The target was UDP-N-acetylmuramate--alanine ligase from bacteria.

Target sequence: MTGSTVLLFSYGTLQKKNVQIANFGRELTGREDALPGYARGIVAIVDPGVAALIGESHYANVEPSSNPEDSVSGTVFEITEEELAAADKYEEAAEYRRISVTLRSGDEAWVYVRA

Starting binder: SRKSVMRRVKAYLSENLGIGFEGFKERVREILEEYREEERPVLGEEEIERRMAFLMELAKFLWKMQER

Every structure and binding outcome described here was computed, and none was measured in an experiment.

## Step 1: L17F/M65A

In the starting binder, loop residue L17 lay against the target's T13, K16 and V19, while M65 in helix 3 rested on the target's Y59 and R114. With the first enlarged and the second shortened, the variant scored below the start and was set aside. It could not be placed reliably on the target. Phenylalanine may have fitted poorly, or alanine may have left a hydrophobic gap.

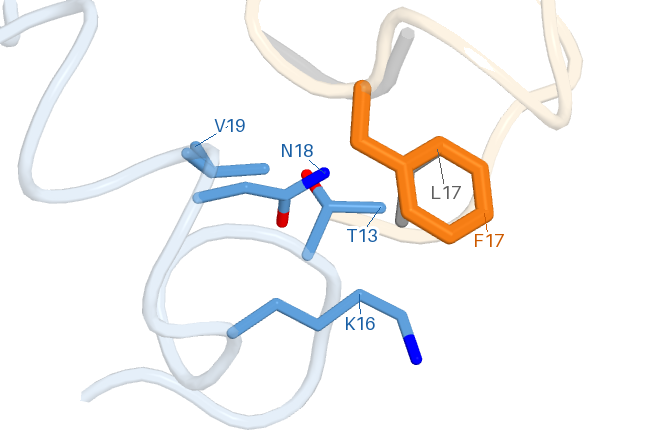
The binder's L17F swap near target T13, K16, N18 and V19, with the old side chain gray, the new one orange and the target's residues blue. Dashes in these pictures mark polar contacts in a single prediction; some don't hold up in repeat predictions, and the text doesn't count them.

## Step 2: K10M/R68K

The binder's K10, in helix 1, hydrogen-bonded to the backbone of target I54 and formed a salt bridge with E56. Its terminal R68 paired with target E91, hydrogen-bonded to S10 and Y90, and lay against Y96. These swaps were predicted to diminish binding greatly, leaving no dependable binding mode. Methionine lacks lysine's hydrogen-bonding amine, and lysine keeps arginine's charge without its flat guanidinium group, so either loss could have mattered.

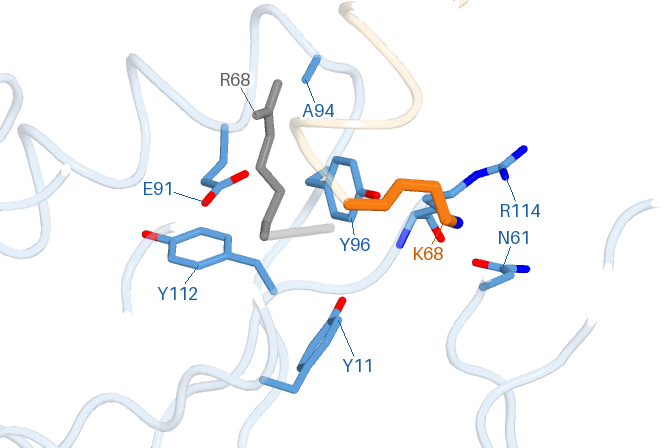
R68K laid onto the earlier pose, near target Y11, E91, Y96 and R114.

## Step 3: L58K/K64I

Both swaps fell in binder helix 3, where L58 touched the target's V50, L53 and I54, and K64 formed a salt bridge with the target's E95. The pair scored far below the start, and its placement was uncertain. Plausibly both were mismatches, with a charge now facing a hydrophobic patch and a hydrocarbon facing an acid.

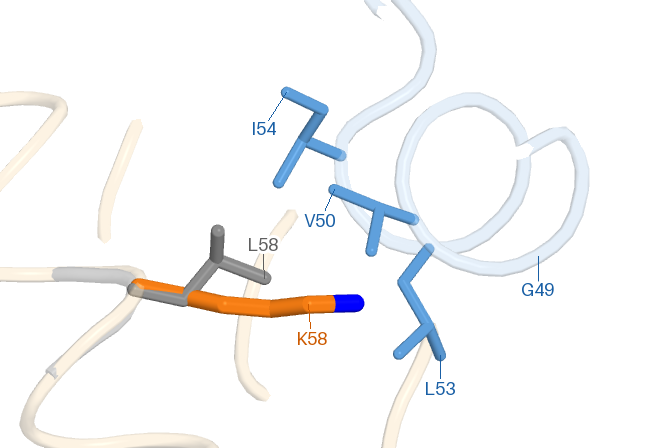
L58K overlaid on the earlier pose, beside target V50, L53 and I54.

## Step 4: K3F/F21L

K3 in binder helix 1 leaned on the target's A52 and L53, whereas F21 in helix 2 had no consistent target contact. This variant scored above the start and became the best design so far.

F3 kept the same neighbours, L21 grazed target A93, and binder K64 settled against target A94 and E95. A phenyl ring probably suited the nonpolar A52 and L53 better than lysine did, although the smaller residue at 21 may also have helped the binder seat itself.

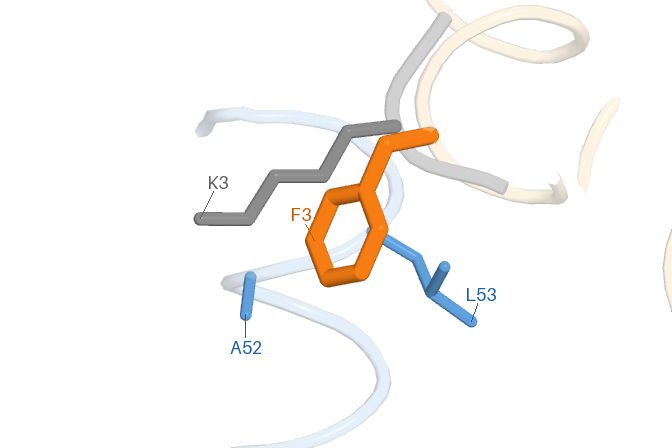
K3F beside target A52 and L53.

## Step 5: L17R/R68Y

The binder's L17 now touched target K16 and V19, and its R68 retained the network around target S10, Y90, E91 and Y96. Replacing both put the variant far below the best design so far, with no trustworthy model of its contacts. Arginine at 17 may have been repelled by target K16, and tyrosine could not preserve the salt bridge to E91.

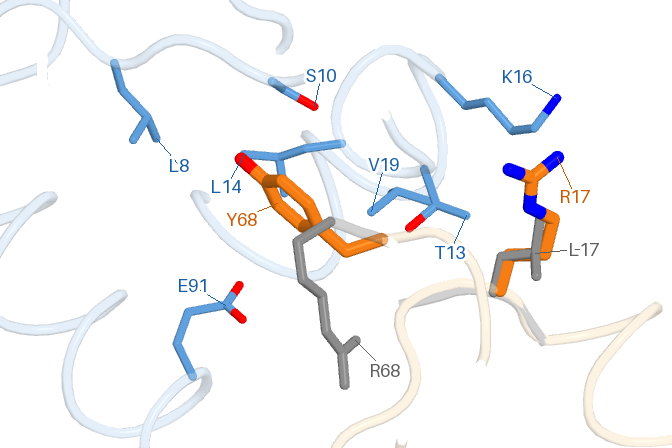
R68Y and L17R on the earlier pose, with target S10, T13, K16, V19 and E91.

## Step 6: F3R/L17K

Basic side chains replaced binder F3, which covered target A52 and L53, and binder L17, next to target K16 and V19. The change was predicted to diminish binding sharply, and no clear arrangement emerged. Since the start had tolerated a positive charge at position 3, suspicion fell more on L17K, though its effect was not isolated.

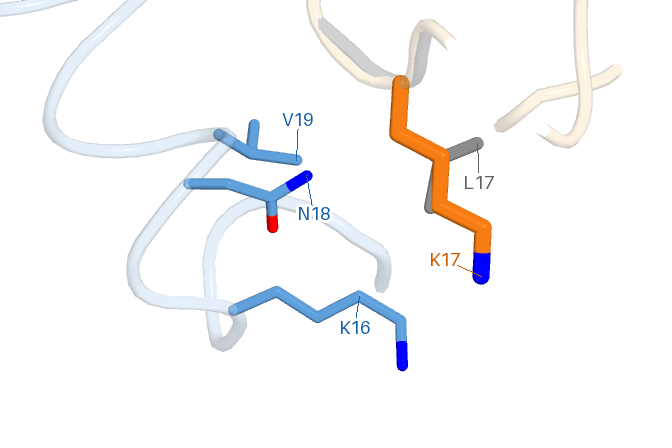
L17K superimposed on the earlier pose, near target K16, N18 and V19.

## Step 7: G18I/K64E

G18, in a binder loop, brushed the target's V19, A22, N23 and Y90. Binder K64 lay along target A94, paired with E95 and made a backbone hydrogen bond to R114. The variant scored far below the best design so far, and its position was unresolved. Isoleucine may have crowded the loop, while glutamate would have turned attraction to target E95 into repulsion.

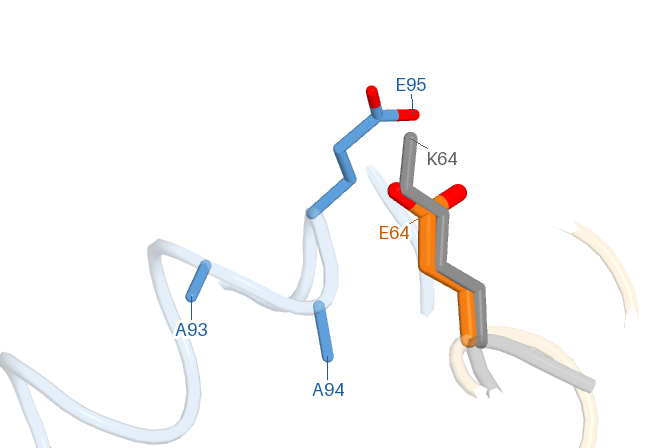
K64E on the earlier pose, beside target A93, A94 and E95.

## Step 8: Q66Y/R68Y

Two tyrosines entered the binder's tail, replacing Q66, which made a backbone hydrogen bond to target Y96, and R68, the partner of target Y90 and E91. Together they were predicted to diminish binding greatly. The new contacts were uncertain, but losing the arginine's charge was a likely contributor, as in step 5.

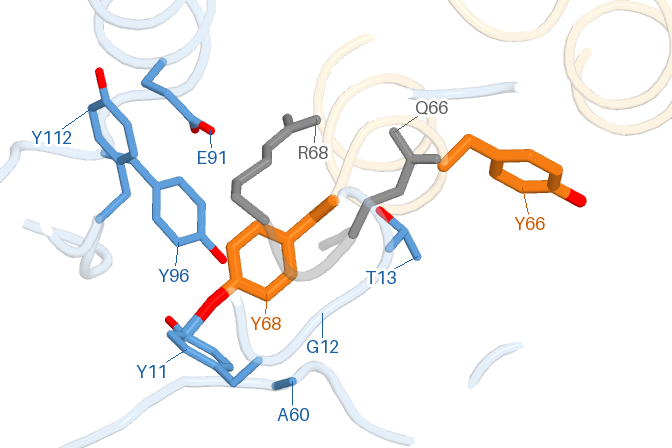
R68Y and Q66Y among target Y11, T13, A60, E91 and Y96.

## Step 9: F61L/W63Y

In binder helix 3, F61 rested on target I54 and Y59, and W63 on target Y90, A93 and A94. With both made smaller, the design scored far below the best design so far and lacked a reliable placement. The broad aromatic faces may have covered these surfaces in a way that leucine and tyrosine could not.

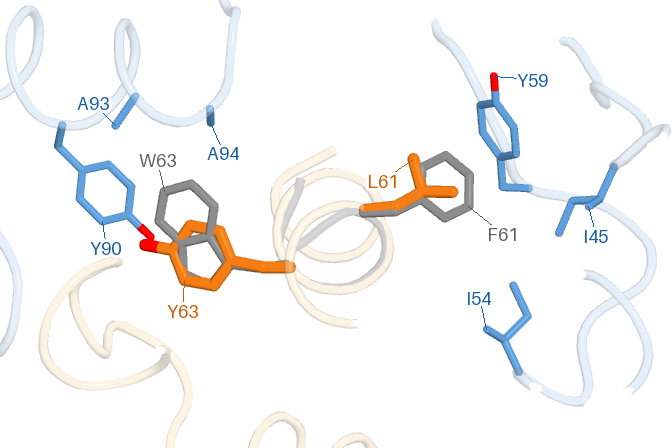
F61L and W63Y laid onto the earlier pose, with target I54, Y59, Y90, A93 and A94.

## Step 10: K10T/L62M

Both binder positions met the target's I54: K10 bonded to its backbone while pairing with neighbouring E56, and L62 in helix 3 pressed against it. The swaps were predicted to diminish binding severely, and the complex was poorly defined. Threonine was probably too short to reach lysine's partners, and flexible methionine may have fitted less snugly than leucine.

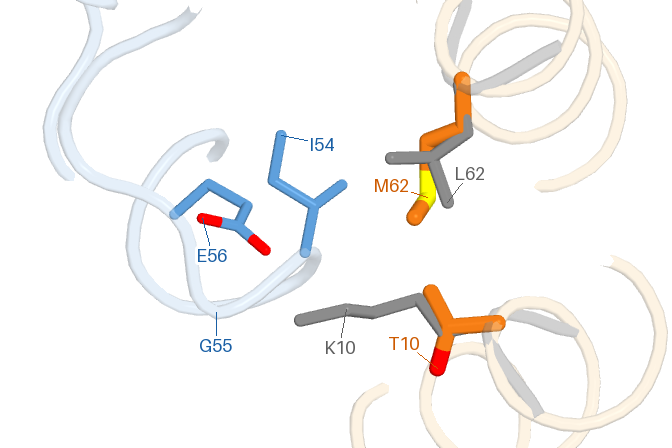
K10T and L62M on the earlier pose, around target I54, G55 and E56.

## Step 11: G18P/L62F

Proline replaced the binder's G18, which skimmed target V19, A22, N23 and Y90, and phenylalanine replaced L62 against target I54. The result scored far below the best design so far, with no credible set of contacts. Proline could have distorted the loop, since it forbids many backbone shapes open to glycine, or the ring could have crowded target I54.

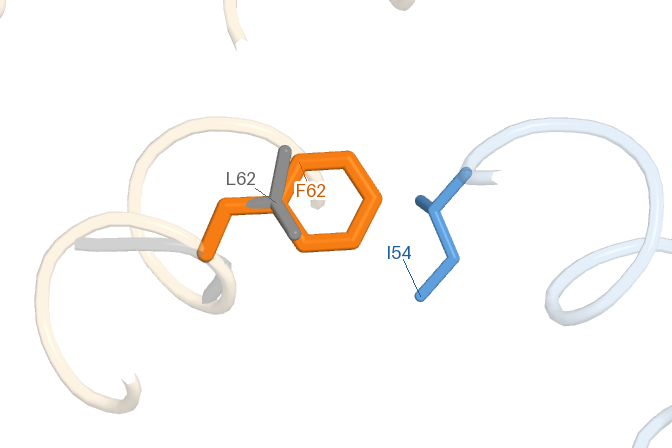
L62F overlaid on the earlier pose, next to target I54.

## Step 12: F54K/L58V

In helix 3, the binder's F54 touched target L53, and its L58 sat on target V50, L53 and I54. These swaps were predicted to boost binding, and both were carried forward.

K54 formed a salt bridge with target D47, while V58 kept leucine's partners. Binder L55 also gained contact with target L53, and binder F61 with target I45 and V50. A smaller, still hydrophobic residue at 58 may have let the helix sit closer, but the new charge pair could have contributed too.

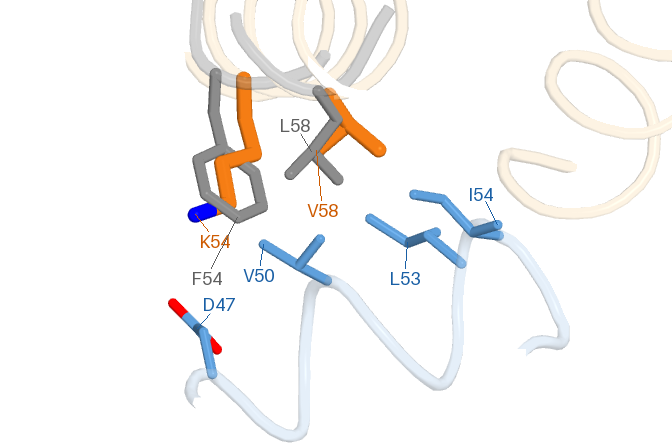
L58V and F54K with target D47, V50, L53 and I54.

## Step 13: K10W/K64H

Two binder lysines gave way to rings. K10 had engaged target E56 and the I54 backbone, and K64 target A94, E95 and R114. The variant scored far below the best design so far and had no well-defined position. Tryptophan and a mostly neutral histidine were probably poor substitutes for long, charged side chains at these polar sites.

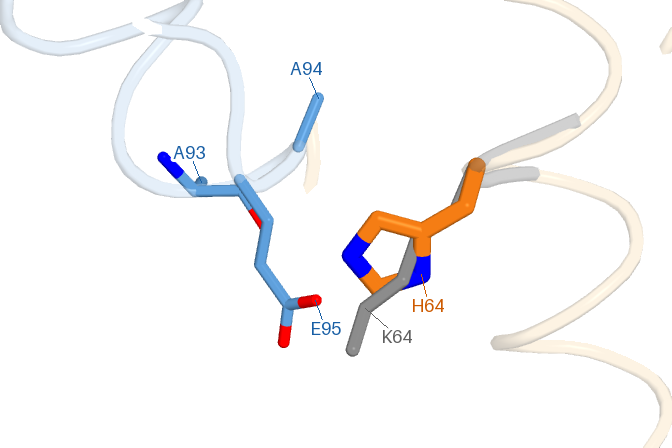
K64H on the earlier pose, near target A93, A94 and E95.

## Step 14: V58L/W63Y

Binder V58, on target V50, L53 and I54, reverted to leucine, while W63, on target Y90, A93 and A94, became tyrosine. This was predicted to diminish binding greatly, and the contacts could not be assigned. Leucine had been tolerated in earlier designs, which made W63Y, shared with step 9, the likelier cause.

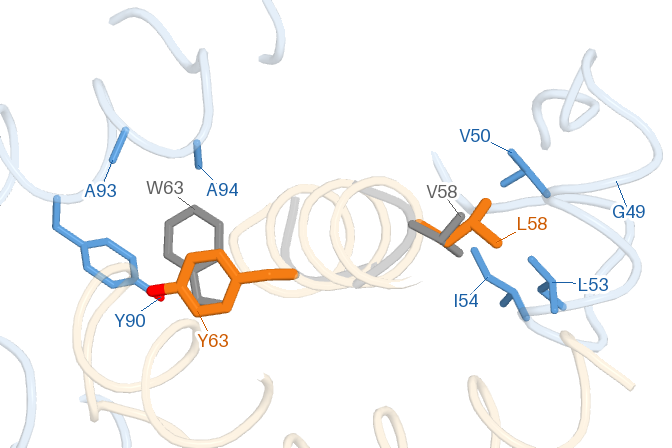
W63Y and V58L laid onto the earlier pose, with target V50, L53, I54, Y90, A93 and A94.

## Step 15: R2E/Q66P

R2 in binder helix 1 made only glancing contact with target L53, and Q66 in the tail had its backbone hydrogen bond to target Y96. The variant scored above the best design so far and took its place.

E2 still only grazed target L53, and P66 lightly touched target T13, Y96 and R114. Binder M65 gained contact with target I54, but the salt bridges from binder K10 and K54 to target E56 and D47 disappeared. These contacts did not readily explain the gain. Proline may have stiffened the tail in a shape suited to the target.

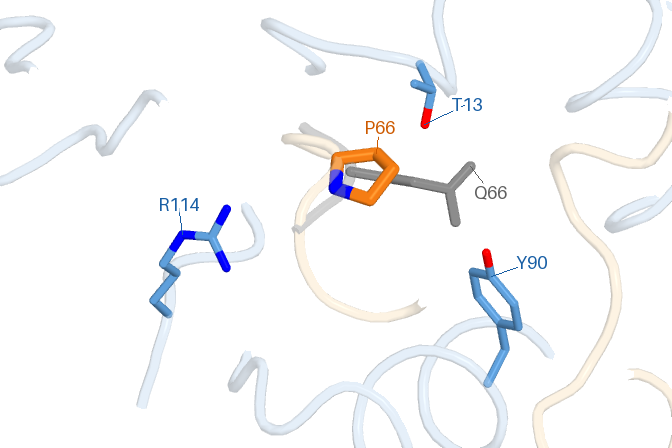
Q66P near target T13, Y90 and R114.

## Step 16: L55P/R68Y

The binder's L55, in helix 3, lay against target L53. Its R68, besides holding its earlier partners, now made backbone-to-backbone hydrogen bonds with target G12, T13 and L14. Swapping both was predicted to diminish binding sharply, with no reliable complex to inspect. Proline probably disrupted the helix, and tyrosine again removed the charge facing target E91.

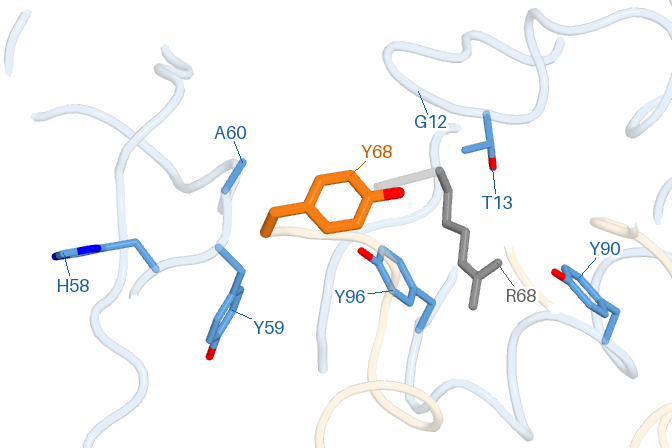
R68Y superimposed on the earlier pose, among target G12, T13, Y59, Y90 and Y96.

## Step 17: G20I/V58H

Binder loop residue G20 just reached target Y90, and V58 occupied the patch formed by target V50, L53 and I54. The pair scored far below the best design so far, and its orientation remained uncertain. Histidine, like lysine in step 3, was probably too polar for this patch, though added bulk at 20 could also have interfered.

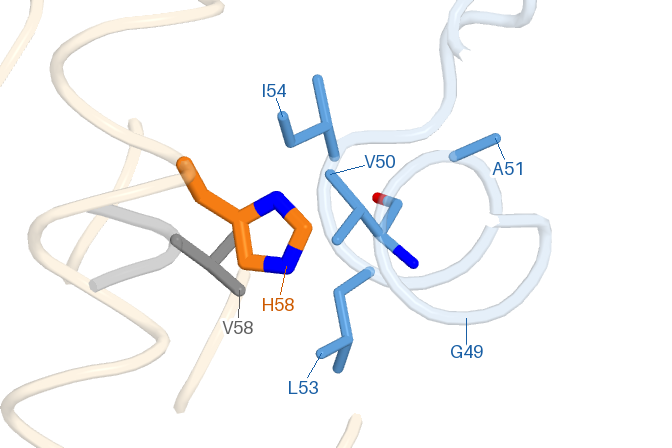
V58H on the earlier pose, beside target V50, L53 and I54.

## Step 18: L17E/W63Y

An acid replaced binder L17 beside target K16 and V19, and tyrosine replaced binder W63 over target Y90, A93 and A94. The combination was predicted to diminish binding greatly and gave no convincing placement. Any attraction between glutamate and target K16 apparently failed to offset the loss of hydrophobic surface at one or both positions.

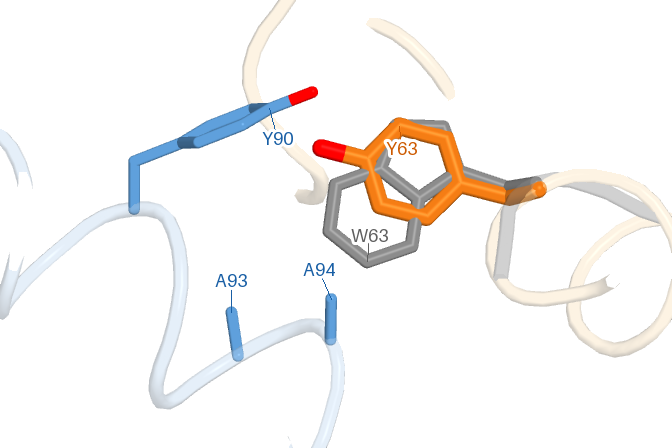
W63Y overlaid on the earlier pose, with target Y90, A93 and A94.

## Step 19: E67R/R68I

In the binder's tail, E67 formed a salt bridge with target R40, hydrogen-bonded through its backbone to T13, and touched Y11 and A60. Binder R68 engaged target S10, G12 through L14, Y90, E91 and Y96. The variant scored far below the best design so far.

The modelled tail had rearranged. R67 turned toward target V19, N23, Y90 and E91, while I68 lay against target Y11, A60 and Y96, with backbone bonds to S10, Y11 and G12. Both tail salt bridges vanished, and binder W63 lost contact with target Y90 and A93. The new interactions apparently did not make up for these losses.

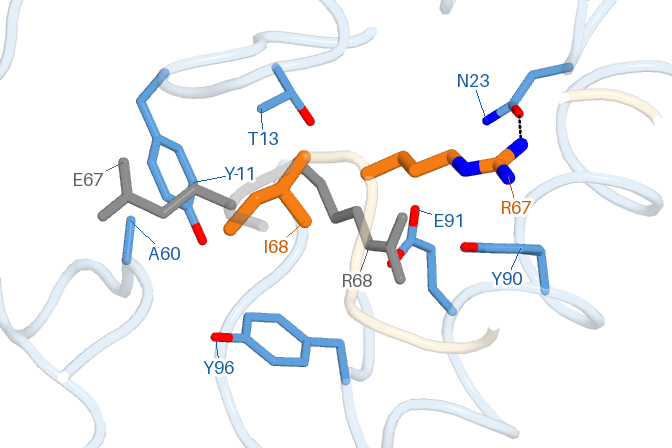
R68I and E67R among target Y11, N23, A60, Y90, E91 and Y96.

## The resulting design

The best design overall came from step 15. It carried R2E/K3F/F21L/F54K/L58V/Q66P, scored far above the start and had a confidently predicted interface.

Final binder: SEFSVMRRVKAYLSENLGIGLEGFKERVREILEEYREEERPVLGEEEIERRMAKLMEVAKFLWKMPER

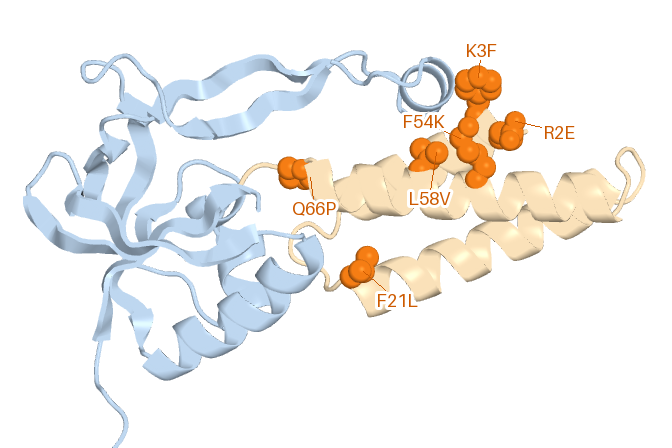
The whole final complex, with the target pale blue, the binder pale orange and the side chains that differ from the start as orange spheres.

## What the target favored

Because swaps always came in pairs, preferences at single positions remain inferences. The predictions favored hydrophobic cover for the target's V50, A52, L53, I54 and Y59, supplied by binder F3, M6, L55, V58, F61, L62 and M65, with a compact nonpolar residue at 58. They also favored leucine at binder position 17, against target K16 and V19, and tryptophan at 63, against target Y90, A93 and A94.

Among polar contacts, the predictions favored keeping binder E67 and R68 opposite target R40 and E91, with the tail's backbone bonded along target G12 through L14 and proline accepted at 66. Lysine suited binder position 64, facing target E95, and position 10, where the bond to the target's I54 backbone outlasted the salt bridge. The changes to avoid, on these predictions, were charge at binder position 17, polar residues at 58, replacement of the loop glycines 18 and 20, proline within helix 3, tyrosine at 63, and loss of the terminal arginine, even to lysine.